# Reshaping a nanobody against a polyketide cyclase

A glutamate stood out at this site, offering its carboxylate from a strand flanked by an arginine and a patch of hydrophobic side chains. It belonged to the target, a polyketide cyclase from Intrasporangiaceae, and the binder was a nanobody. All structures and binding effects described here were computed, and none was measured.

Target sequence: MISRLAFTDAWEMDHPADEVLRVLADVDSYMQWWPQVKEVERVDSEHGQLRVCSRIPVSLRMTITREAELPEIGLLRVRVQGDLRGWSQWHVAAVPGGCRVAYTQEVSIAHPFFKLVAAVPLIGVRVIRANHDAMMRGGQQGLGEYLAA

Starting nanobody: QVQLVESGGGLVQAGGSLKVSCAASGRSFDEYTFAWFRQAPGKEREFVSGISDTGWTDYADSVKGRFTISRDNTKNTVSLQMDSLKPEDTAVYYCAAHLSIFGISRRPEQYDYWGQGTQVTVSS

This is the structural model for those sequences.
């Protein structure tokens, strides 16, 4: 069974959209504010490698490739390869008093352990979504603290 | 693999203008993000402005509206046009380069290559 998972998350920030977009674009900074981002390595101008680990104590390793960089509309998009395969996207829009950050992701799982988890009927996808939700809560809190510093 | 040489620094009166330039040598100029940092005596090195490989620009609040960064991929140069200069702009200005997937880092530790710096002095 192939598990294709879609995630949508939204964060409200009390900072200007252009400031928040710049921080989100600085992927190397993720290790400083995003607790679940354990390693970031720059490969070249379009490629990076990440290791993430959330509540489940098993790392996911990915190569991300720049797919779109459209700061005029607040959009950053990467193709994801490795333990997850698909794409991830930030969209930052100005709102009164700050900005709204939308994170969207659509991936299939290639990691053997996470594939086995996802295959468990009724419960497997919920465990995967809970693991994602923990990572996103960590990111939201961490980004807020980083911007206030 | 990339060598950076700044030029164009000097003495200028407050309210004046000055252009500093950074000549880059080595391979793949068009792949790099470049930034200008500055360091005044007794202070930490601080971000001034940056320009990405795709042309995205960023400016510190203290210089926004007064400074303009540009790059010329045919001449392998990055330039910083500094207008309406203030005594507070007095510093050694450094050109720096790194590879980045997106945008511009404001953190000096993310930059792999640095020039030797050029002194800008703004007299009152």
């Amino acid at each position: 069974m192939i598990s294709r998972l879609a995630f949508t998350d939204a964060w409200e920030m009390d900072h200007p959209a252009d400031e928040v977009l710049r921080v989100l674009a600085d992927v190397d900074s993720y290790m400083q504010w995003w607790p679940q981002v354990k390693e970031v390595e720059r490969v070249d101008s379009e490629h990076g490698q990440l290791r993430v680990c959330s509540r489940i104590p098993v790392s996911l390793r990915m190569t991300i490739t720049r797919e779109a960089e459209l700061p005029e509309i607040g959009l950053l998009r990467v193709r994801v390869q490795g333990d997850l395969r698909g794409w991830s996207q930030w969209h930052v829009a100005a709102v009164p008093g700050g900005c709204r950050v939308a994170y969207t992701q659509e991936v299939s799982i290639a990691h053997p352990f996470f594939k086995l988890v996802a295959a468990v009927p009724l419960i497997g996808v919920r465990v995967i979504r809970a693991n994602h939700d923990a990572m996103m809560r960590g990111g939201q809190q961490g980004l807020g603290e980083y911007l206030a510093a | 693999q990339v060598q950076l040489v700044e030029s164009g620094g000097g003495l200028v009166q407050a309210g004046g203008s000055l252009k500093v330039s950074c000549a880059a040598s080595g391979r793949s100029f068009d792949e790099y993000t470049f930034a200008w940092f500055r360091q005044a005596p007794g202070k930490e090195r601080e971000f001034v402005s940056g320009i990405s490989d795709t042309g995205w620009t960023d400016y510190a609040d203290s210089v926004k509206g007064r400074f303009t960064i540009s790059r010329d991929n045919t001449k392998n140069t990055v330039s910083l046009q500094m207008d309406s200069l203030k005594p507070e702009d007095t510093a050694v200005y450094y050109c720096a380069a790194h590879l980045s997937i997106f945008g511009i880092s404001r953190r000096p530790e993310q930059y792999d290559y640095w020039g030797q710096g050029t002194q800008v002095t703004v007299s009152s």

Residues are numbered sequentially along each chain, without an antibody numbering scheme. The glutamate was target E69 and its neighbour R66. In the starting model, the binder's W56 in CDR2 and F102 in CDR3 lay against E69 and the hydrophobic patch around A25 and L76. Binder D53, D58, R107 and D112 formed salt bridges with target R66, R22, D26 and R42, respectively. Each variant was built on the best design so far, the incumbent, and compared with it.

## W56L/E109L

The call for W56L/E109L was that predicted binding went down. In CDR2, W56 had spanned target L21, A25, E69, P71 and L76, whereas leucine reached only P71. In CDR3, E109 had merely grazed target Q32, and its replacement made no lasting contact. Losing the broad indole surface seemed the likelier cause, and the starting design stayed.

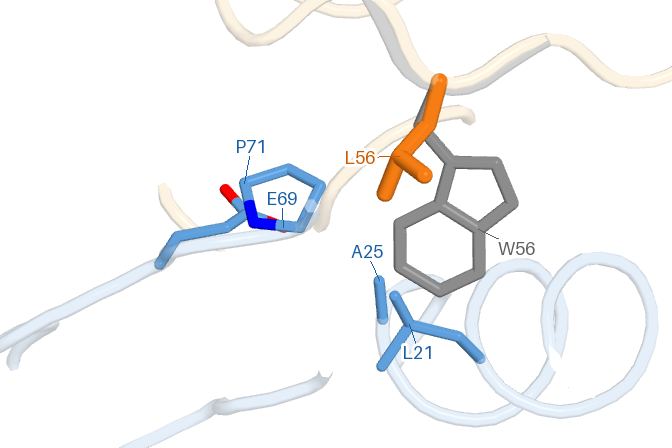
W56L near target L21, A25, E69 and P71, with the old binder laid onto the new pose, the old side chain gray, the new one orange and target residues blue. These views use one predicted model apiece and draw its polar contacts as dashes; the discussion ignores those that don't recur across predictions.

## L99F/I101Y/G103N/R106W

For predicted binding, L99F/I101Y/G103N/R106W was very harmful. Binder L99, I101 and G103 had made backbone hydrogen bonds to target R42, R66 and E69, while R106 sat near the like-charged target R22. The variant could not be placed reliably, so its contacts were unknown. The added bulk may have crowded CDR3.

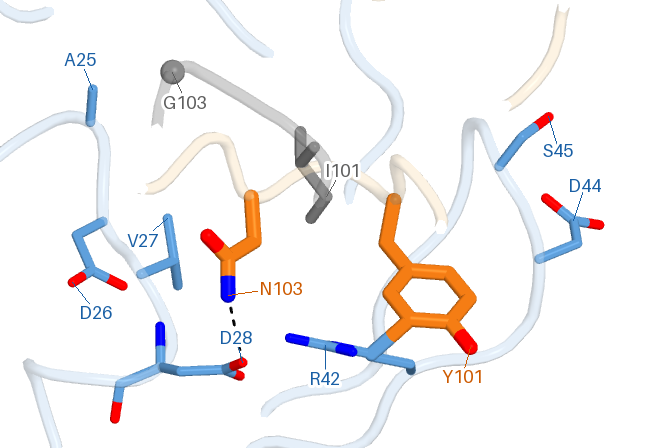
I101Y and G103N with target A25, D26, V27, D28 and R42.

## F102S/R107S

In the predictions, F102S/R107S fell far short of the incumbent. These CDR3 replacements removed a ring that had rested on target A25, R66, E69, L76 and V78, along with the charge paired with target D26. No dependable complex emerged, plausibly because serine could supply neither function.

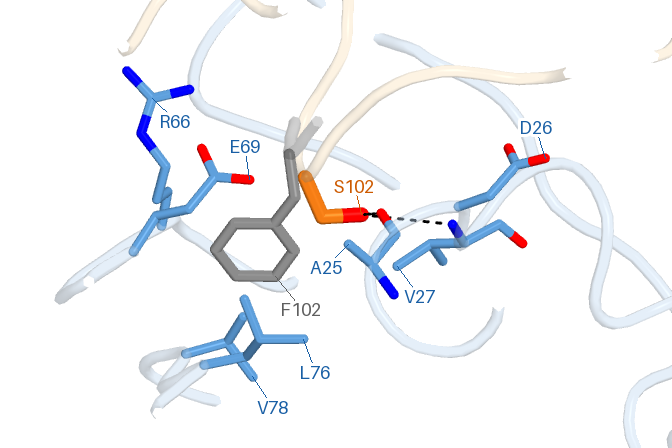
F102S with target A25, R66, E69, L76 and V78.

## D58Y/R107S/E109G/D112E

D58Y/R107S/E109G/D112E was predicted to bind more loosely. It removed the binder's charged partners for target R22 and D26, lengthened the partner for R42 and trimmed the peripheral E109. Disturbed charge pairing was a reasonable suspect, but the variant's placement was too uncertain to tell.

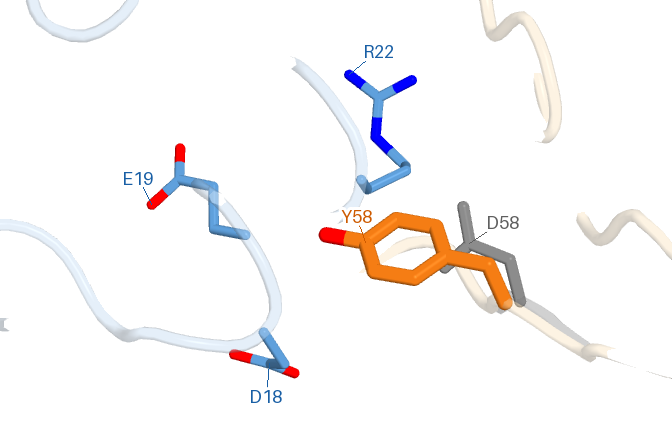
D58Y with target D18, E19 and R22.

## S52P/D58N/G103A/Q110E

With S52P/D58N/G103A/Q110E, computed binding dropped sharply, and no trustworthy arrangement was found. Binder S52 had brushed target E69, and G103 had hydrogen-bonded to it through the backbone. Proline and alanine may have constrained those loops. D58N also neutralized the partner of target R22, and Q110E put an acid where glutamine had touched target D28.

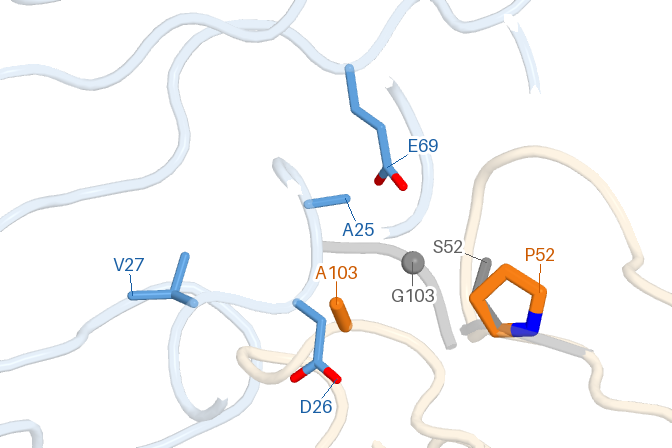
G103A and S52P, laid onto the earlier design's pose, with target A25, D26, V27 and E69.

## F102W/I104S

F102W/I104S was highly beneficial for predicted binding and became the incumbent. Tryptophan kept phenylalanine's contacts with target A25, E69, L76 and V78, left R66, and reached V27, R77 and W90. It also hydrogen-bonded to the backbone of target A68, which a phenyl ring cannot do. Neither residue at binder position 104 held a steady contact, while binder T57 and S100 gained backbone hydrogen bonds to target R22 and R66. The larger ring offered the obvious explanation, though the replacements were never separated.

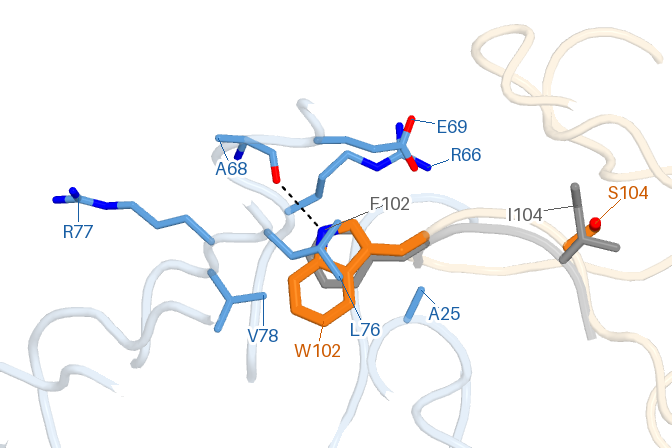
F102W and I104S with target A25, A68, E69, L76, R77 and V78.

## S52R/L99E

S52R/L99E outperformed the incumbent in the predictions and was carried forward. Where CDR2's serine had only skimmed target E69, arginine lay against it and formed a salt bridge, despite the nearby positive charge of target R66. In CDR3, E99 gave up leucine's backbone bond to target R42 and its contact with D44. The new ion pair probably outweighed those losses.

In this design's model, W102 also sat differently, against target V27, H47, G48, I64, T65, R66 and V78, with its backbone bonded to those of V27 and D28.

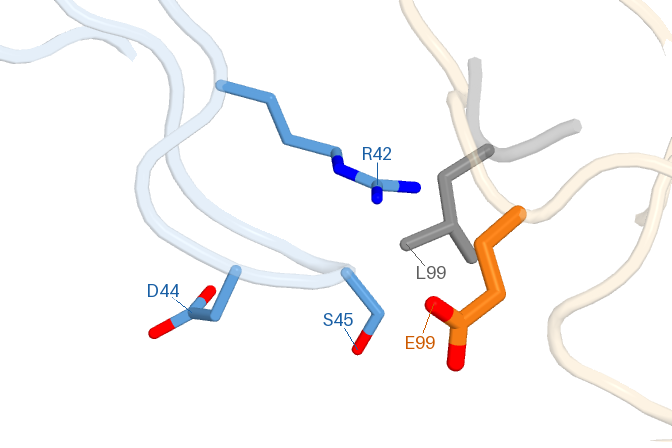
L99E with target R42, D44 and S45.

## D53Y/T54S

D53Y/T54S was expected to bind about as tightly as the incumbent and was not adopted. In CDR2, tyrosine gave up the salt bridge to target R66 but replaced a like-charge approach to E69 with packing and a hydrogen bond, perhaps an even trade. S54 preserved threonine's contacts with E69.

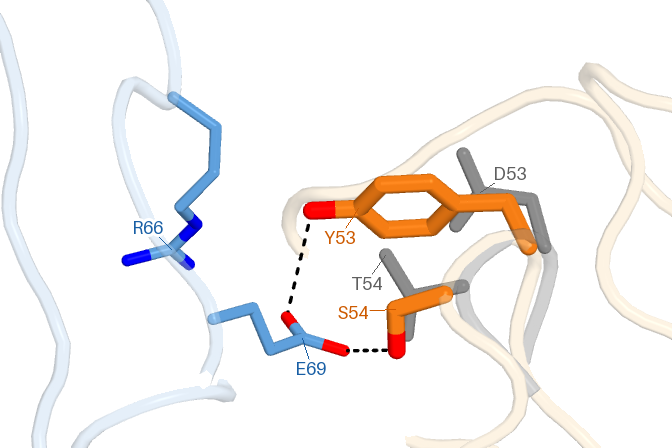
D53Y and T54S with target R66 and E69.

## W102Y/R107H

For W102Y/R107H, modelled binding went down and the incumbent stayed. Tyrosine kept the backbone pairing with target V27 and D28 and hydrogen-bonded to the backbone of E46, I64 and R66, but no longer packed against T65, R66 or V78. Histidine, shorter than arginine and mostly neutral, lost the salt bridge to target D26. The new hydrogen bonds apparently did not compensate.

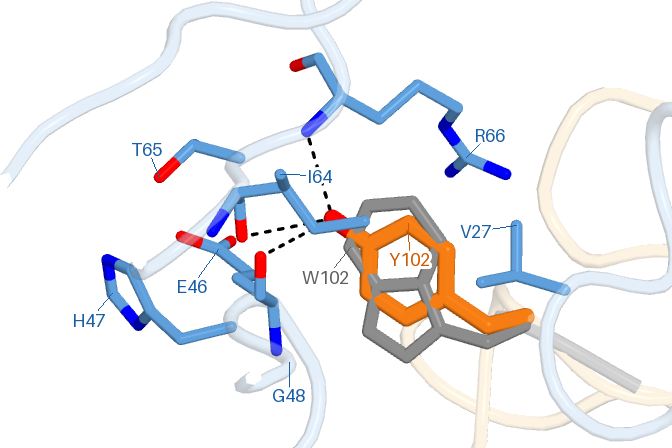
W102Y with target V27, E46, H47, G48, I64, T65 and R66.

## I101G/R107S

I101G/R107S was harmful to predicted binding and was set aside. Glycine gave up isoleucine's packing against target E46 and R66, and serine made no lasting contact where arginine had paired with D26. Binder E31 and Q110 also lost hydrogen bonds to target S45 and D28. Either CDR3 replacement could have been responsible.

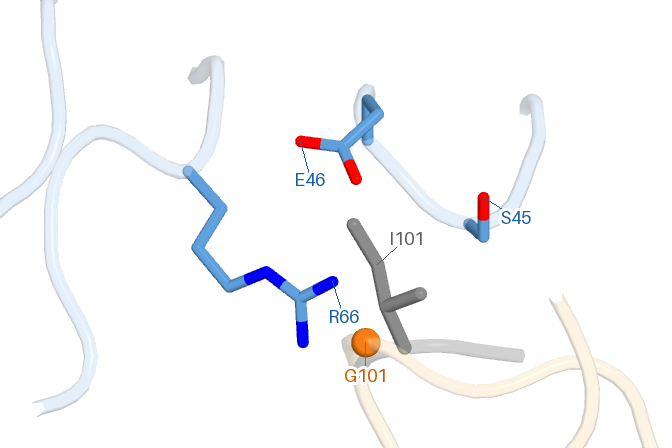
I101G with target S45, E46 and R66.

## F34Y/D53Y/T54S/H98S

F34Y/D53Y/T54S/H98S came out ahead in the predictions and became the incumbent. Binder Y53 and S54 again packed against target E69 and hydrogen-bonded to it. Since that pair had been neutral alone, the gain presumably required F34Y in CDR1, H98S in CDR3, or both. Neither position steadily touched the target before or after, so the contacts did not explain the improvement.

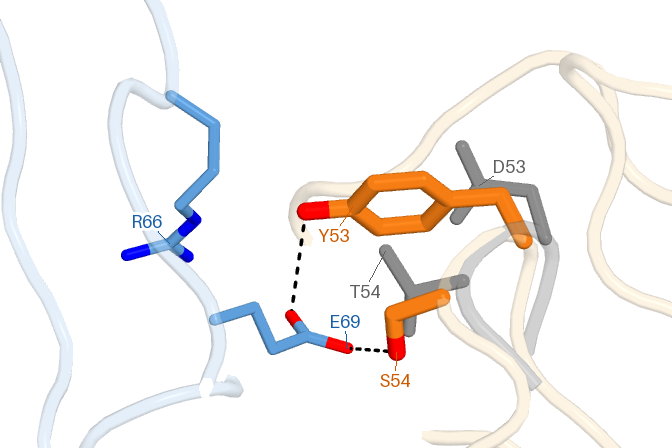
D53Y and T54S beside target R66 and E69.

## R52S/S104N

R52S/S104N was predicted to bind far more loosely. Binder S52 offered target E69 a hydrogen bond in place of the salt bridge and packing. In the incumbent, S104 had come to lie against target D26 with a backbone hydrogen bond, whereas asparagine only grazed D26 and R22. Binder W102 also lost its backbone bond to target V27, suggesting that both loops had loosened.

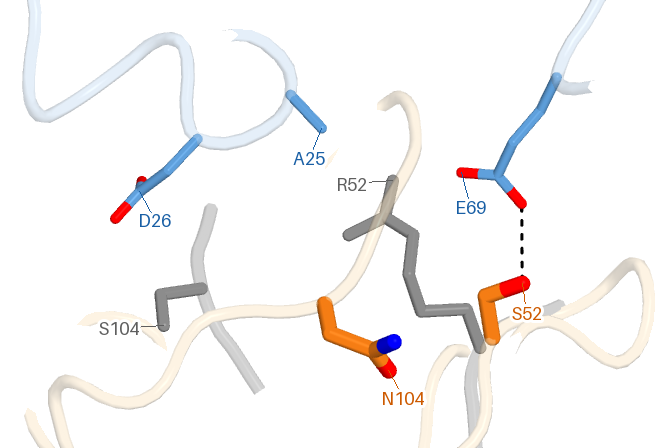
R52S and S104N with target A25, D26 and E69.

## W56D/I101Y/G103K/D112E

The call for W56D/I101Y/G103K/D112E was a steep fall in predicted binding, with no convincing placement. W56D put an acid where the indole had covered target L21, R22, A25, E69 and P71, probably a poor match for a largely nonpolar surface beside a glutamate. The CDR3 replacements enlarged the lightly engaged positions 101 and 103 and lengthened the partner of target R42.

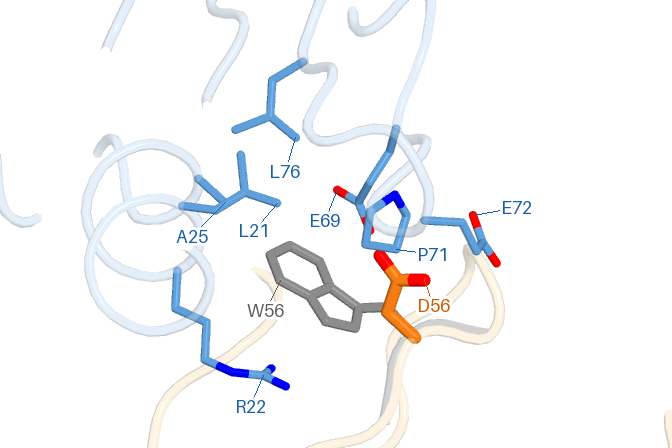
W56D, laid onto the earlier design's pose, with target L21, R22, A25, E69 and P71.

## R52N/S100D

R52N/S100D was severely detrimental to computed binding. Asparagine could not reproduce the arginine's ion pair with target E69. Binder S100 had lain against target R42, so aspartate might have seemed complementary there, but no reliable complex was obtained to show such a pairing.

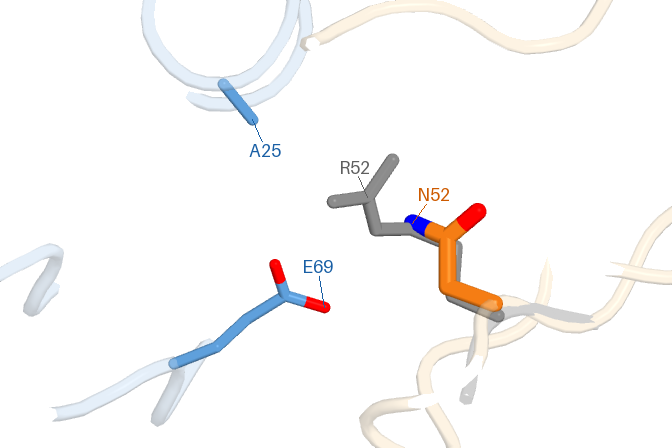
R52N, laid onto the earlier design's pose, with target A25 and E69.

## W102L/S104I

W102L/S104I trailed the incumbent by a wide margin in the predictions. Leucine touched only target A25, R66 and E69, losing tryptophan's packing around H47, I64 and V78 and its backbone pairing with V27 and D28. Isoleucine at 104 let go of target D26. Hydrophobicity alone was apparently not enough to seat this stretch of CDR3.

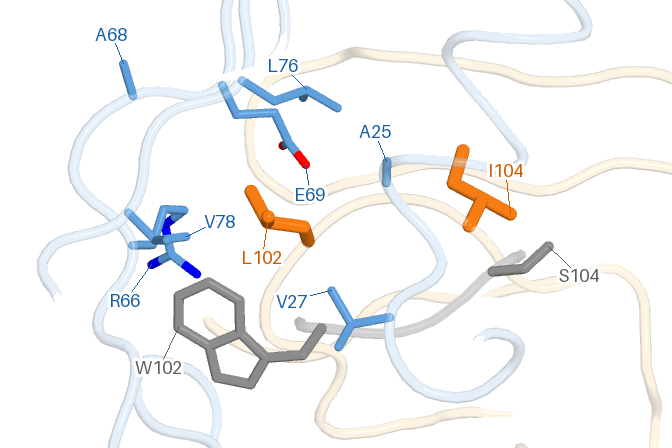
W102L and S104I, with the old binder laid onto the new pose, beside target A25, V27, R66, E69, L76 and V78.

## S54N/S104R

S54N/S104R was expected to bind much less tightly. Binder N54 kept a hydrogen bond to target E69 but lost the packing. R104 did not pair with the acidic target D26, instead leaving it to lie against the like-charged R22. Binder W102 lost its backbone bond to target D28, consistent with a disturbance spreading along the loop.

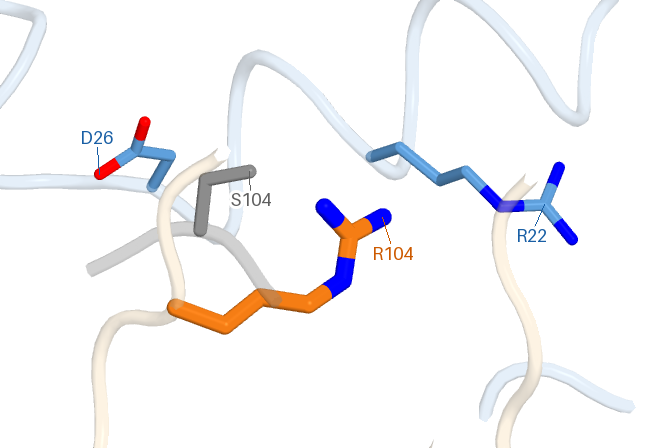
S104R with target R22 and D26.

## R52I/R107L

Predicted binding was far down for R52I/R107L. Both binder arginines, the partners of target E69 and D26, gave way to aliphatic side chains that cannot complement a carboxylate. That was the likely cause, although the complex was too uncertain to inspect.

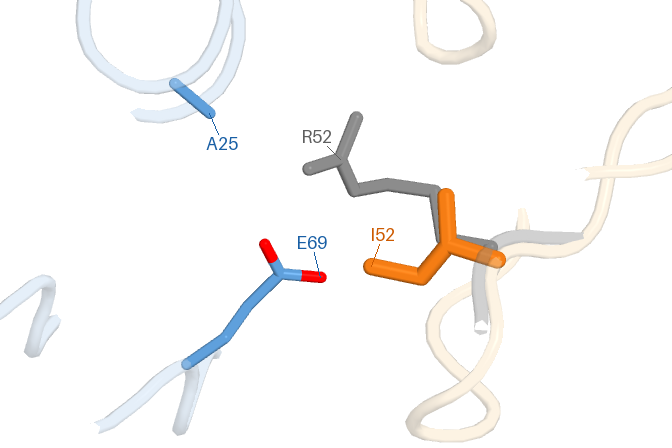
R52I, laid onto the earlier design's pose, with target A25 and E69.

## D58S/R107G

D58S/R107G did substantial harm to predicted binding. Binder S58 only brushed target R22, and G107 made no steady contact, so the salt bridges to R22 and D26 were both gone. New packing by binder Y53 and I101 against target R66 and S45 evidently did not make up for them.

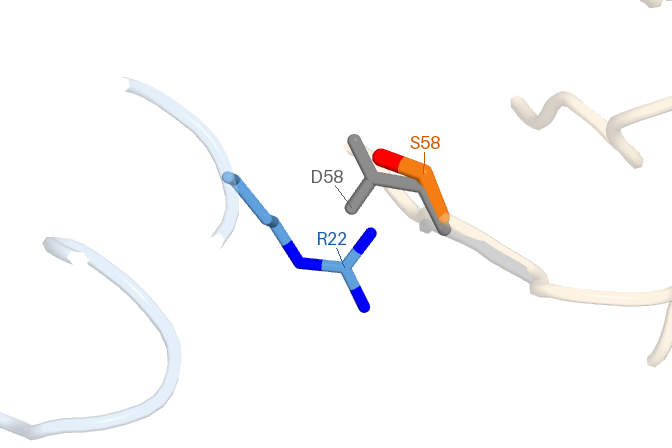
D58S with target R22.

## The resulting design

The best design combined F102W/I104S, S52R/L99E and F34Y/D53Y/T54S/H98S. It was predicted to bind far better than the starting nanobody, with a confidently modelled interface.

Final nanobody: QVQLVESGGGLVQAGGSLKVSCAASGRSFDEYTYAWFRQAPGKEREFVSGIRYSGWTDYADSVKGRFTISRDNTKNTVSLQMDSLKPEDTAVYYCAASESIWGSSRRPEQYDYWGQGTQVTVSS

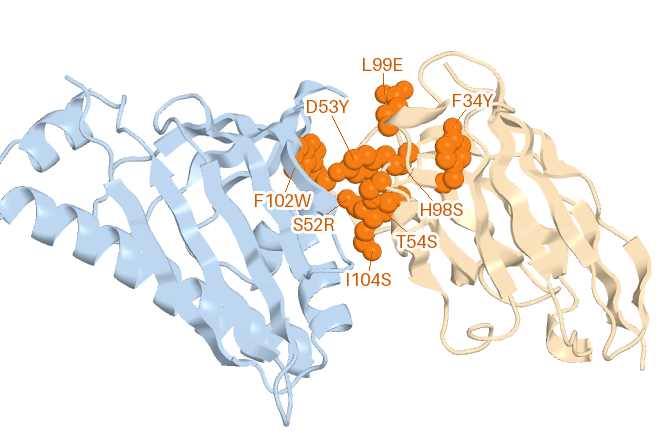
The whole final complex, with the target pale blue, the binder pale orange and side chains that differ from the start as orange spheres.

## What this target wants from a binder

The predictions favored two large aromatic anchors. Binder W102 filled the space bounded by target V27, H47, G48, I64, T65, R66 and V78 while pairing its backbone with V27 and D28. Binder W56 covered target L21, R22, A25, E69 and P71. Every variant with a smaller residue at either position fared worse.

Around these anchors, the models favored complementary charges: binder R52 for target E69, D58 for R22, R107 for D26 and D112 for R42. The hydroxyls of binder Y53 and S54 also suited E69, though that pair brought no gain alone. At binder position 104, a small serine lying against target D26 was preferred.

The predictions argued against shrinking the tryptophans, removing those charges, or adding bulk at CDR3 positions 101, 103 and 104. Because every variant carried several replacements, these preferences remained inferences from recurring patterns.